# Swapping side chains on a nanobody against DinB

Target, damage-inducible protein DinB: MTNNIARPFVKLAQNNRLANYRLLTAISTMEAAEFKEERTSFFPSLWQTLNHILVVDWFYVDALEGGDLGTDAWKDETPFADPLALRNAQSEVDERLIQFCKQLTAEKLDQIVQLNKTTEPVENVLLHLFQHQIHHRGQAHAMLAGSPVKPPQLDEFLFAIDKPYRTADLAAIGWTEADLV

Starting nanobody: QVQLVETGGGLVQTGGSLRLSCKASGRTSSIAIMGWFRQAPGKERDFVAKIAWLADRTTYADSVKGRFTISRDNASNMVYLLMNNLKPEDTAVYYCAALVLITYRGRDPNAYDYWGQGTQVTVSS

Co-folded model of the target and the binder:
């Protein structure tokens, strides 16, 4: 049997893209004051939490791609005050992550990436990135529960029975069911 | 153990074009980044372009951006440097180099693990 080593990572990256799209679309409907409102959380606002996700993704995805960014990725820890601009930037890096994951092989998962002061295999960097995303999306989702914006569903995976609930979201990001791995 | 062999250098007039090729052999599955560097007489080895093997991400020195294109062919383990609109200041020995580490230091020649022997490019006025 030929196992596609890349397939679980592509599924995770596609789910990540869709979850961020759903979350940031919901947040784009809130008033600007609500986006920056101080709330009880690890980072004290949606604004800080969602920008944190983005700049950390820039760091890891650039590193995986062999880019030169390094710690410049988070020199500005909150680069976007506008949730639509943030959604656009997050969409761009999420698509880069999907394309990176599609190229994976067993050998490439073992390749070593230089991070700031450490080195890690590609596999560890990817798994950490997905955990980091889920962790902070959970914090943002909890903060939405205290706001006028209804928290969207984020923990749906791409099950067959989920199809009616994702069709519009796929179309909005230019995908069809055939694009899903 | 990776071996790199450059070909395609030569004499060309200002405004002309050349394509350099670099054949990688040996443990090519370990390659993470391929780069092109150049060294004019009496000068340090300067970064020209690099390509990340896994992502196909390309990066160029400012002096060559828009004129040079790095590309690769995984099936043949070839990396190419297409050089258009050549200028006399492009005259140098061009080196292919390989890194086994995915790193932000890919513009630094001292980070590279393997080097070719170089190919001369001479751009006449």
């Amino acid at each position: 049997m030929t196992n596609n080593i890349a397939r679980p990572f592509v599924k995770l990256a596609q789910n990540n893209r869709l979850a961020n799209y759903r979350l940031l679309t919901a947040i784009s409907t809130m008033e600007a004051a609500e986006f920056k409102e101080e709330r009880t959380s690890f980072f004290p606002s949606l604004w800080q939490t969602l920008n944190h996700i983005l700049v950390v993704d820039w760091f890891y995805v650039d590193a995986l791609e062999g880019g030169d960014l390094g710690t410049d990725a988070w020199k500005d820890e909150t680069p976007f005050a506008d949730p639509l601009a943030l959604r656009n930037a997050q969409s761009e890096v999420d698509e880069r992550l999907i394309q990176f994951c599609k190229q994976l092989t067993a050998e490439k998962l073992d390749q070593i990436v230089q991070l700031n002061k450490t080195t890690e295999p590609v596999e560890n960097v990817l798994l950490h990135l997905f955990q980091h995303q889920i962790h902070h999306r959970g914090q943002a989702h909890a903060m939405l529960a205290g706001s006028p914006v209804k928290p969207p569903q984020l923990d749906e995976f791409l099950f067959a029975i989920d199809k009616p609930y994702r069709t519009a979201d796929l179309a909005a990001i230019g995908w069809t069911e055939a694009d899903l791995v | 153990q990776v071996q790199l062999v450059e070909t395609g250098g030569g004499l060309v007039q200002t405004g002309g074009s050349l394509r350099l090729s670099c054949k990688a052999s040996g443990r090519t599955s370990s390659i993470a980044i391929m780069g092109w560097f150049r060294q004019a007489p009496g000068k340090e080895r300067d970064f020209v372009a690099k390509i990340a093997w896994l992502a196909d991400r390309t990066t160029y020195a400012d002096s060559v951006k828009g004129r040079f294109t790095i590309s690769r062919d995984n099936a043949s383990n070839m990396v190419y440097l297409l050089m258009n609109n050549l200028k006399p200041e492009d005259t140098a020995v061009y080196y292919c180099a390989a890194l086994v580490l995915i790193t932000y230091r890919g513009r630094d020649p001292n980070a590279y693990d393997y080097w070719g022997q170089g190919t001369q490019v001479t751009v006449s006025s």

The site on DinB comprised a helix and acidic loop around Asp62 to Asp68, a helical stretch near Phe100, and a strand from Ile112 to Leu115. Numbering runs sequentially along each chain, without an antibody scheme. All structures and binding effects here were computed, not measured. Each variant was compared with the parent sequence, the best design up to then.

## Leu54 to Ala, Ala55 to Tyr, Arg57 to Thr

In CDR2, Leu54 lay against target Phe100, Gln103 and Lys108, Ala55 touched target Glu65, and Arg57 formed salt bridges with target Asp62 and Glu65. Predicted affinity fell steeply, and the variant could not be placed reliably. Losing both hydrophobic bulk and charge pairing may explain it.

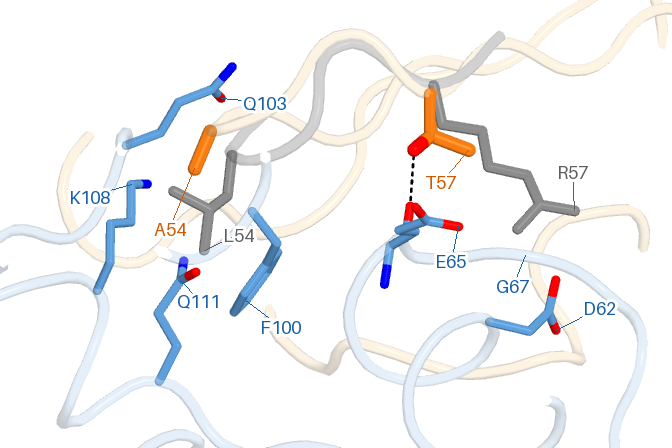
Arg57 to Thr and Leu54 to Ala near target Asp62, Glu65 and Phe100, with old side chains gray, new ones orange and target residues blue. These views use one predicted model apiece and draw its polar contacts as dashes; the text counts only contacts that most of the models share.

## Ser29 to Asp, Leu54 to Lys, Thr103 to Ala

Ser29 grazed target Gln111, Leu54 rested on target Phe100 and Lys108, and Thr103 hydrogen-bonded to target Gln114. The computed verdict was greatly reduced binding, with no dependable pose. Lysine probably suited neither the aromatic ring nor the like charge, and alanine lacks threonine's hydroxyl.

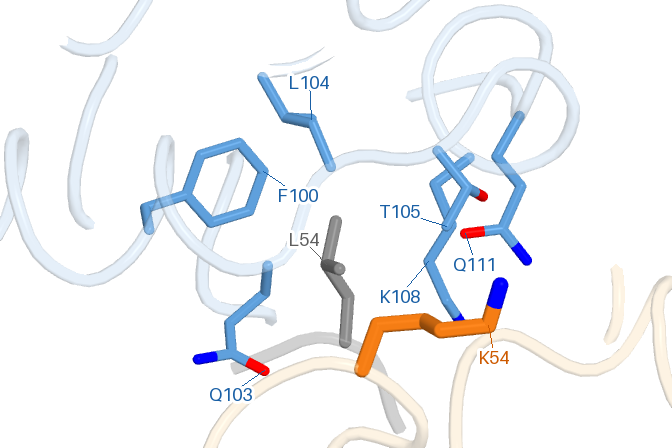
Leu54 to Lys, overlaid on the parent pose, near target Phe100 and Lys108.

## Tyr104 to Phe, Arg105 to Leu

In CDR3, Tyr104 packed against target Asp68 and Gln114, while Arg105 only brushed the latter. Modelled binding deteriorated sharply, leaving the pose uncertain. Both swaps removed polar groups, but the contacts did not explain so large a loss.

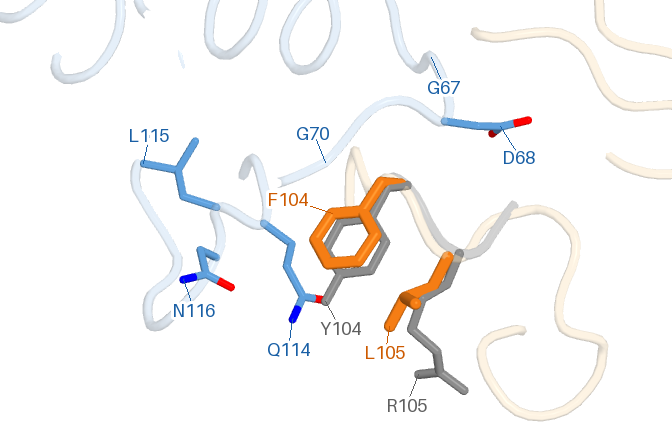
Tyr104 to Phe and Arg105 to Leu near target Asp68 and Gln114.

## Ala32 to Asn, Leu54 to Trp, Leu101 to Tyr

Ala32 skimmed target Gln111, Leu54 sat on the target's Phe100 patch, and Leu101 lay across target Ile112 and Gln114. These swaps left a stronger predicted binder, which became the parent sequence.

Trp54 kept target Phe100 and Lys108, lost Gln103, and reached Leu64 and Glu65. Tyr101 retained leucine's partners, and Asn32 stayed peripheral. Binder Thr103 gained a hydrogen bond to the target Gln114 backbone, while binder Ile31 lost its bond to target Gln111. The broad indole plausibly covered the patch better, though its contribution was not isolated.

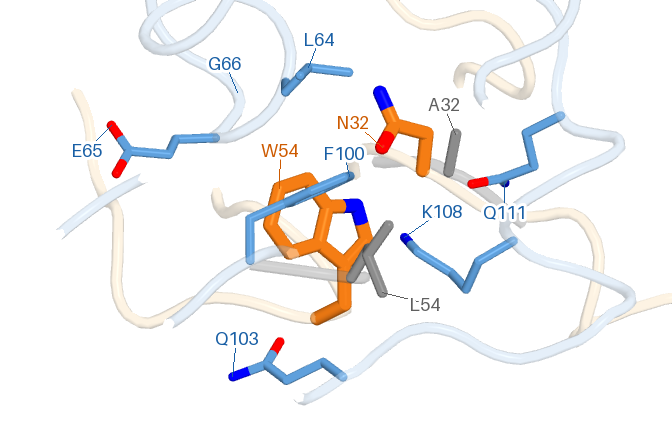
Leu54 to Trp and Ala32 to Asn near target Leu64, Phe100 and Lys108.

## Asn32 to Arg, Ile102 to Lys

Asn32 lightly touched target Lys108 and Gln111. Ile102 nestled against target Ala63, Leu64 and Val113, its backbone pairing with target Ile112 and Gln114. Predicted affinity dropped heavily, and no convincing complex emerged. Burying lysine among nonpolar groups was probably costly, and Arg32 may have repelled target Lys108.

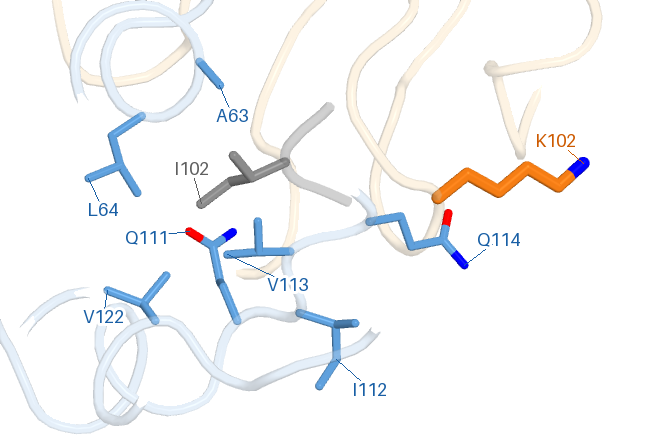
Ile102 to Lys, overlaid on the parent pose, near target Ala63, Leu64 and Val113.

## Ile31 to Pro, Arg57 to Pro, Ile102 to Val

Ile31 grazed target Gln111, Arg57 paired with target Asp62 and Glu65, and Ile102 occupied the nonpolar pocket. The modelled verdict was much weaker binding, without a trustworthy pose. Prolines could have distorted the loops, besides removing the salt bridges, and valine may have underfilled the pocket.

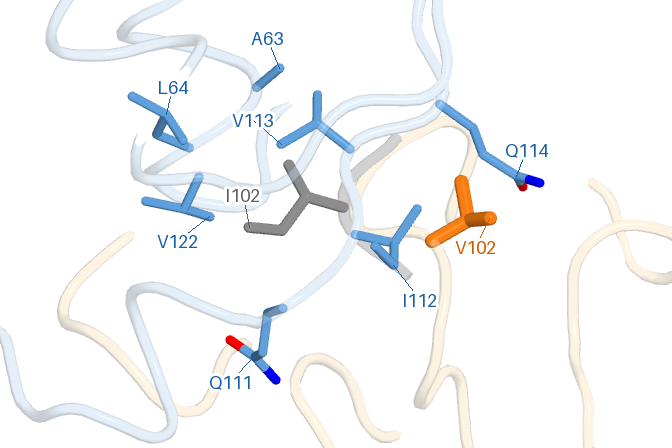
Ile102 to Val, overlaid on the parent pose, near target Leu64 and Val113.

## Ser30 to Arg, Asn32 to Asp, Tyr104 to Trp

Ser30 made a backbone hydrogen bond to target Gln111, Asn32 lay near target Lys108, and Tyr104 now contacted target Phe59, Asp68, Gly70 and Leu115. Relative to the parent sequence, computed binding deteriorated.

Arg30 kept the backbone bond, and Asp32 gained a salt bridge to target Lys108. However, Trp104 lost target Leu115, Trp54 lost target Lys108, and Thr103 lost its bond to target Gln114. These losses apparently outweighed the new charge pair.

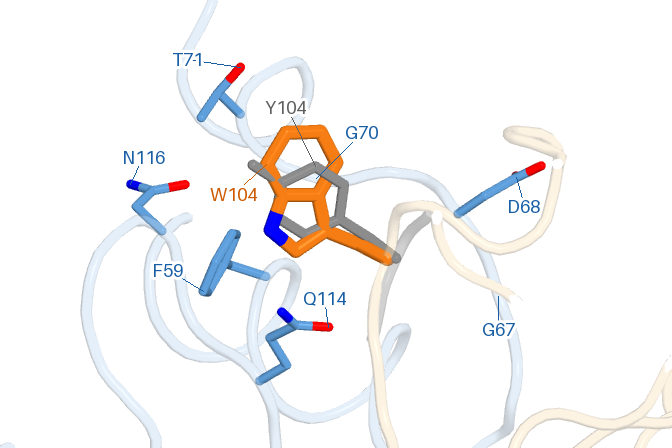
Tyr104 to Trp near target Phe59, Asp68 and Gly70.

## Tyr101 to Trp, Thr103 to Tyr

Tyr101 rested on target Ile112 and Gln114, and Thr103 bonded to that glutamine's backbone. The swaps left a far weaker predicted binder with no settled pose. The larger side chains may have disturbed the strand pairing at binder position 102 between them.

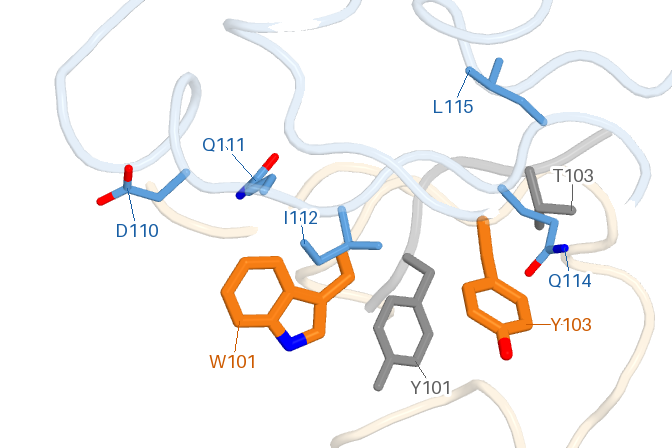
Tyr101 to Trp and Thr103 to Tyr near target Ile112 and Gln114.

## Tyr101 to Arg, Ile102 to Tyr

Tyr101 lay across target Ile112 and Gln114, while Ile102 contacted target Ala63, Leu64 and Val113. Predicted affinity rose, and this variant became the parent sequence.

Arg101 still packed against target Ile112 and now hydrogen-bonded to Gln114. Tyr102 preserved the backbone pairing and the target Leu64 and Val113 contacts, giving up Ala63 but reaching Phe100, Gln111 and Val122. Binder Val100 gained a backbone bond to target Gln111, and binder Tyr104 reached target Asn116. Fuller pocket filling and added hydrogen bonds probably helped, but the credit cannot be divided between the swaps.

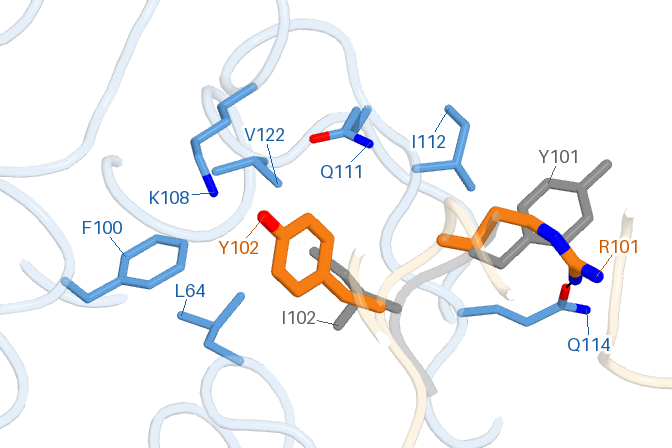
Ile102 to Tyr and Tyr101 to Arg near target Leu64, Phe100, Gln114 and Val122.

## Lys50 to Asn, Val100 to Tyr, Thr103 to Ile

Lys50 engaged target Asp68 and the Gly66 backbone, Val100's backbone bonded to target Gln111, and Thr103 to target Gln114. The computed verdict was severely reduced binding, with the pose unresolved. Asparagine cannot form the salt bridge, nor isoleucine a side-chain hydrogen bond, so either could have contributed.

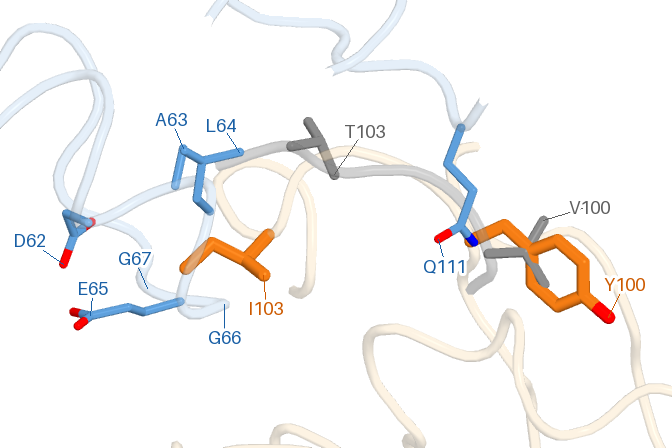
Thr103 to Ile and Val100 to Tyr, overlaid on the parent pose, with target Asp62 to Gly67 and Gln111.

## Arg57 to Pro, Tyr104 to Phe

Arg57 bridged to target Asp62 and Glu65, and Tyr104 hydrogen-bonded to the target Asn116 backbone. Modelled binding worsened greatly, and no reliable pose remained. Each swap removed the group making those polar contacts, a likely cause.

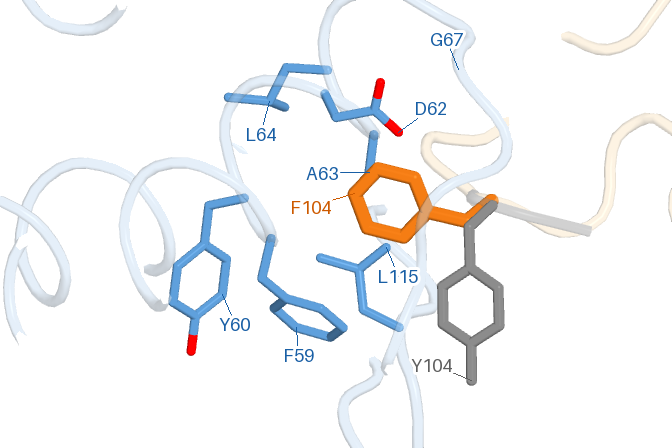
Tyr104 to Phe, overlaid on the parent pose, near target Phe59 and Leu115.

## Ser30 to Lys, Arg101 to Met, Tyr102 to Trp

Ser30's backbone bonded to target Gln111, Arg101 bonded to target Gln114, and Tyr102 filled the pocket. The swaps gave a much poorer predicted binder that could not be positioned with confidence. Methionine could not replace arginine's hydrogen bond, and tryptophan may have been too wide.

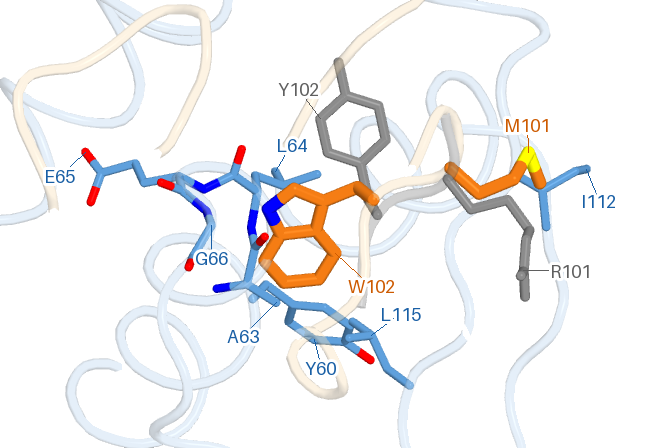
Tyr102 to Trp and Arg101 to Met, overlaid on the parent pose, near target Leu64 and Ile112.

## Tyr102 to Ser, Tyr104 to Phe

Tyr102 reached target Phe100 and Val122, while Tyr104 bonded to target Asn116. Predicted affinity fell sharply, with no credible pose. Serine presumably left the pocket largely empty, compounding the loss of Tyr104's hydroxyl.

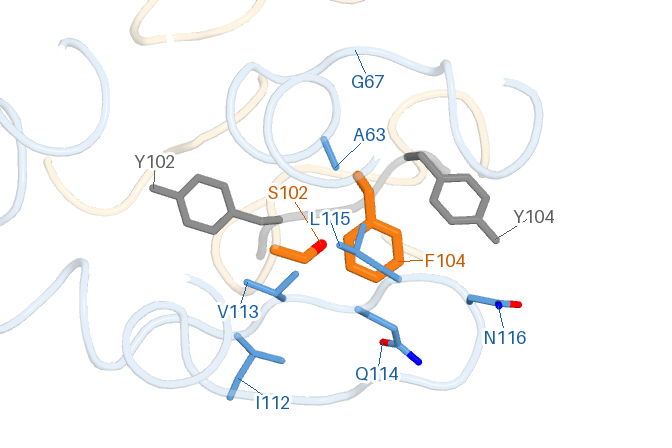
Tyr104 to Phe and Tyr102 to Ser, overlaid on the parent pose, near target Val113 and Asn116.

## Tyr102 to Ile, Tyr104 to Ile

Tyr102 occupied the pocket, and Tyr104 spanned target Phe59 to Asn116. The modelled verdict was greatly reduced binding.

Here a pose survived. Ile102 kept the backbone pairing but lost target Phe100 and Val122. Ile104 retained target Asp68, Gly70 and Leu115 but lost Phe59 and Asn116. Hydrophobicity without the tyrosines' reach seemed insufficient.

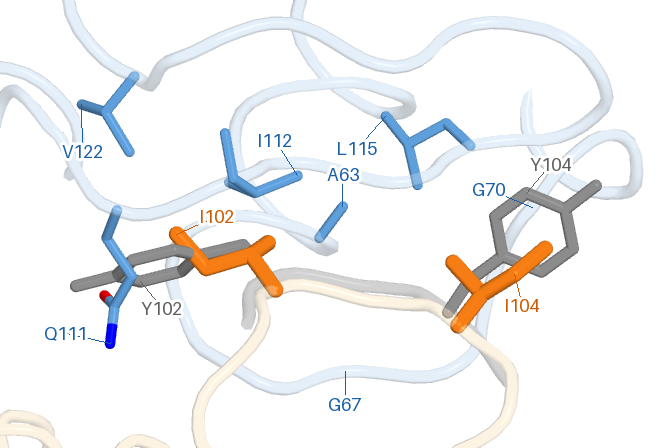
Tyr102 to Ile and Tyr104 to Ile near target Ala63, Leu115 and Val122.

## Arg27 to Met, Ser30 to Tyr

In CDR1, Arg27 formed a salt bridge with target Glu107, and Ser30's backbone bonded to target Gln111. Computed binding declined. Met27 made no lasting contact, while Tyr30 kept the backbone bond and leaned on target Glu107 and Gln111. That packing apparently did not repay the lost charge pair.

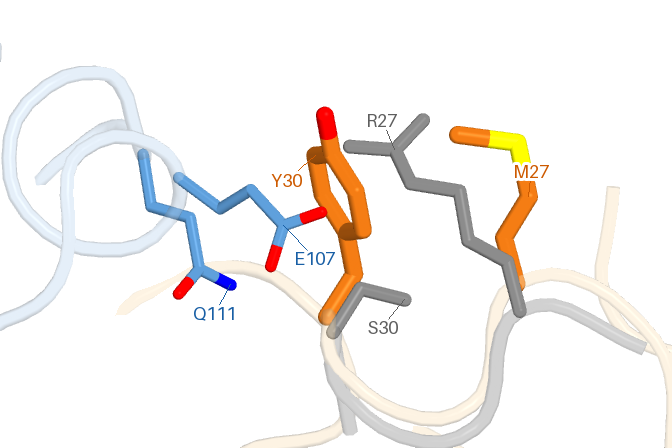
Ser30 to Tyr and Arg27 to Met near target Glu107 and Gln111.

## Ala52 to Gly, Tyr102 to Trp, Tyr104 to Asp

Ala52 brushed target Glu65, Tyr102 sat in the pocket, and Tyr104 lay against target Asp68. The swaps left a far weaker predicted binder with an indeterminate pose. Asp104 was probably repelled by target Asp68, and Trp102 may again have crowded the pocket.

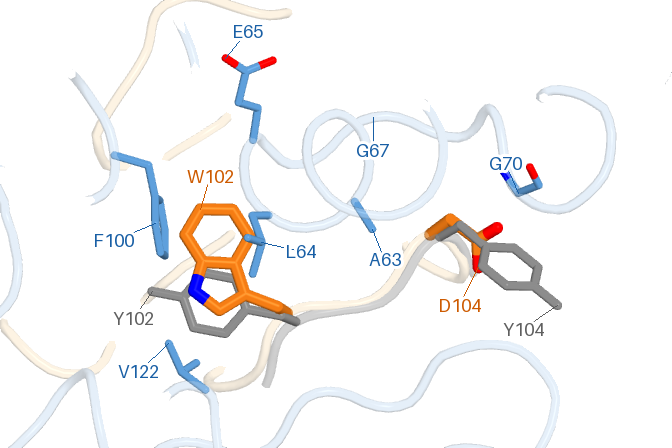
Tyr102 to Trp and Tyr104 to Asp, overlaid on the parent pose, with target Leu64, Gly70 and Phe100.

## The resulting design

The best design carried Ala32 to Asn, Leu54 to Trp, Leu101 to Arg and Ile102 to Tyr. It was predicted to bind far better than the start, with moderate confidence in the modelled interface.

Final sequence: QVQLVETGGGLVQTGGSLRLSCKASGRTSSINIMGWFRQAPGKERDFVAKIAWWADRTTYADSVKGRFTISRDNASNMVYLLMNNLKPEDTAVYYCAALVRYTYRGRDPNAYDYWGQGTQVTVSS

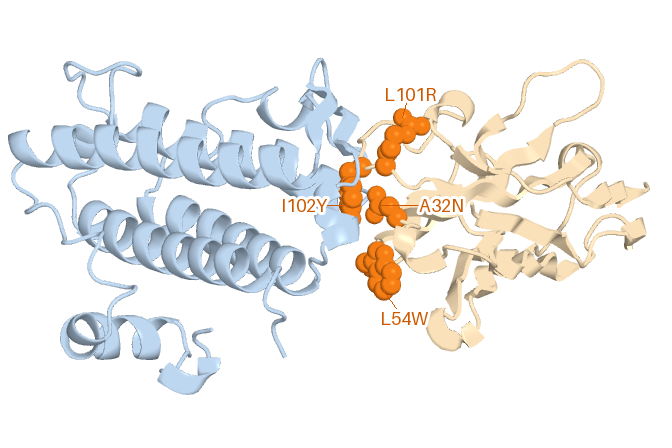
The final complex, with the target pale blue, the binder pale orange and side chains differing from the start as orange spheres.

## What DinB wants from a binder

The predictions favored a CDR3 paired backbone to backbone with the target strand. Tyrosine at binder position 102 suited the pocket lined by target Leu64, Phe100, Val113 and Val122, and tyrosine at 104 offered both packing and a hydrogen bond. Between and beside them, Thr103 and Arg101 bonded to target Gln114.

They also favored positive charges facing target acids: binder Arg27 at Glu107, Arg57 at Asp62 and Glu65, and Lys50 and Arg107 at Asp68. A large hydrophobic residue appeared to suit binder position 54, although Trp54 finally packed only against target Lys108.

The predictions argued against removing those salt bridges, replacing Thr103 or Tyr104, and putting small, charged or oversized side chains at binder position 102. Since every variant combined swaps, these single-position preferences remain inferences.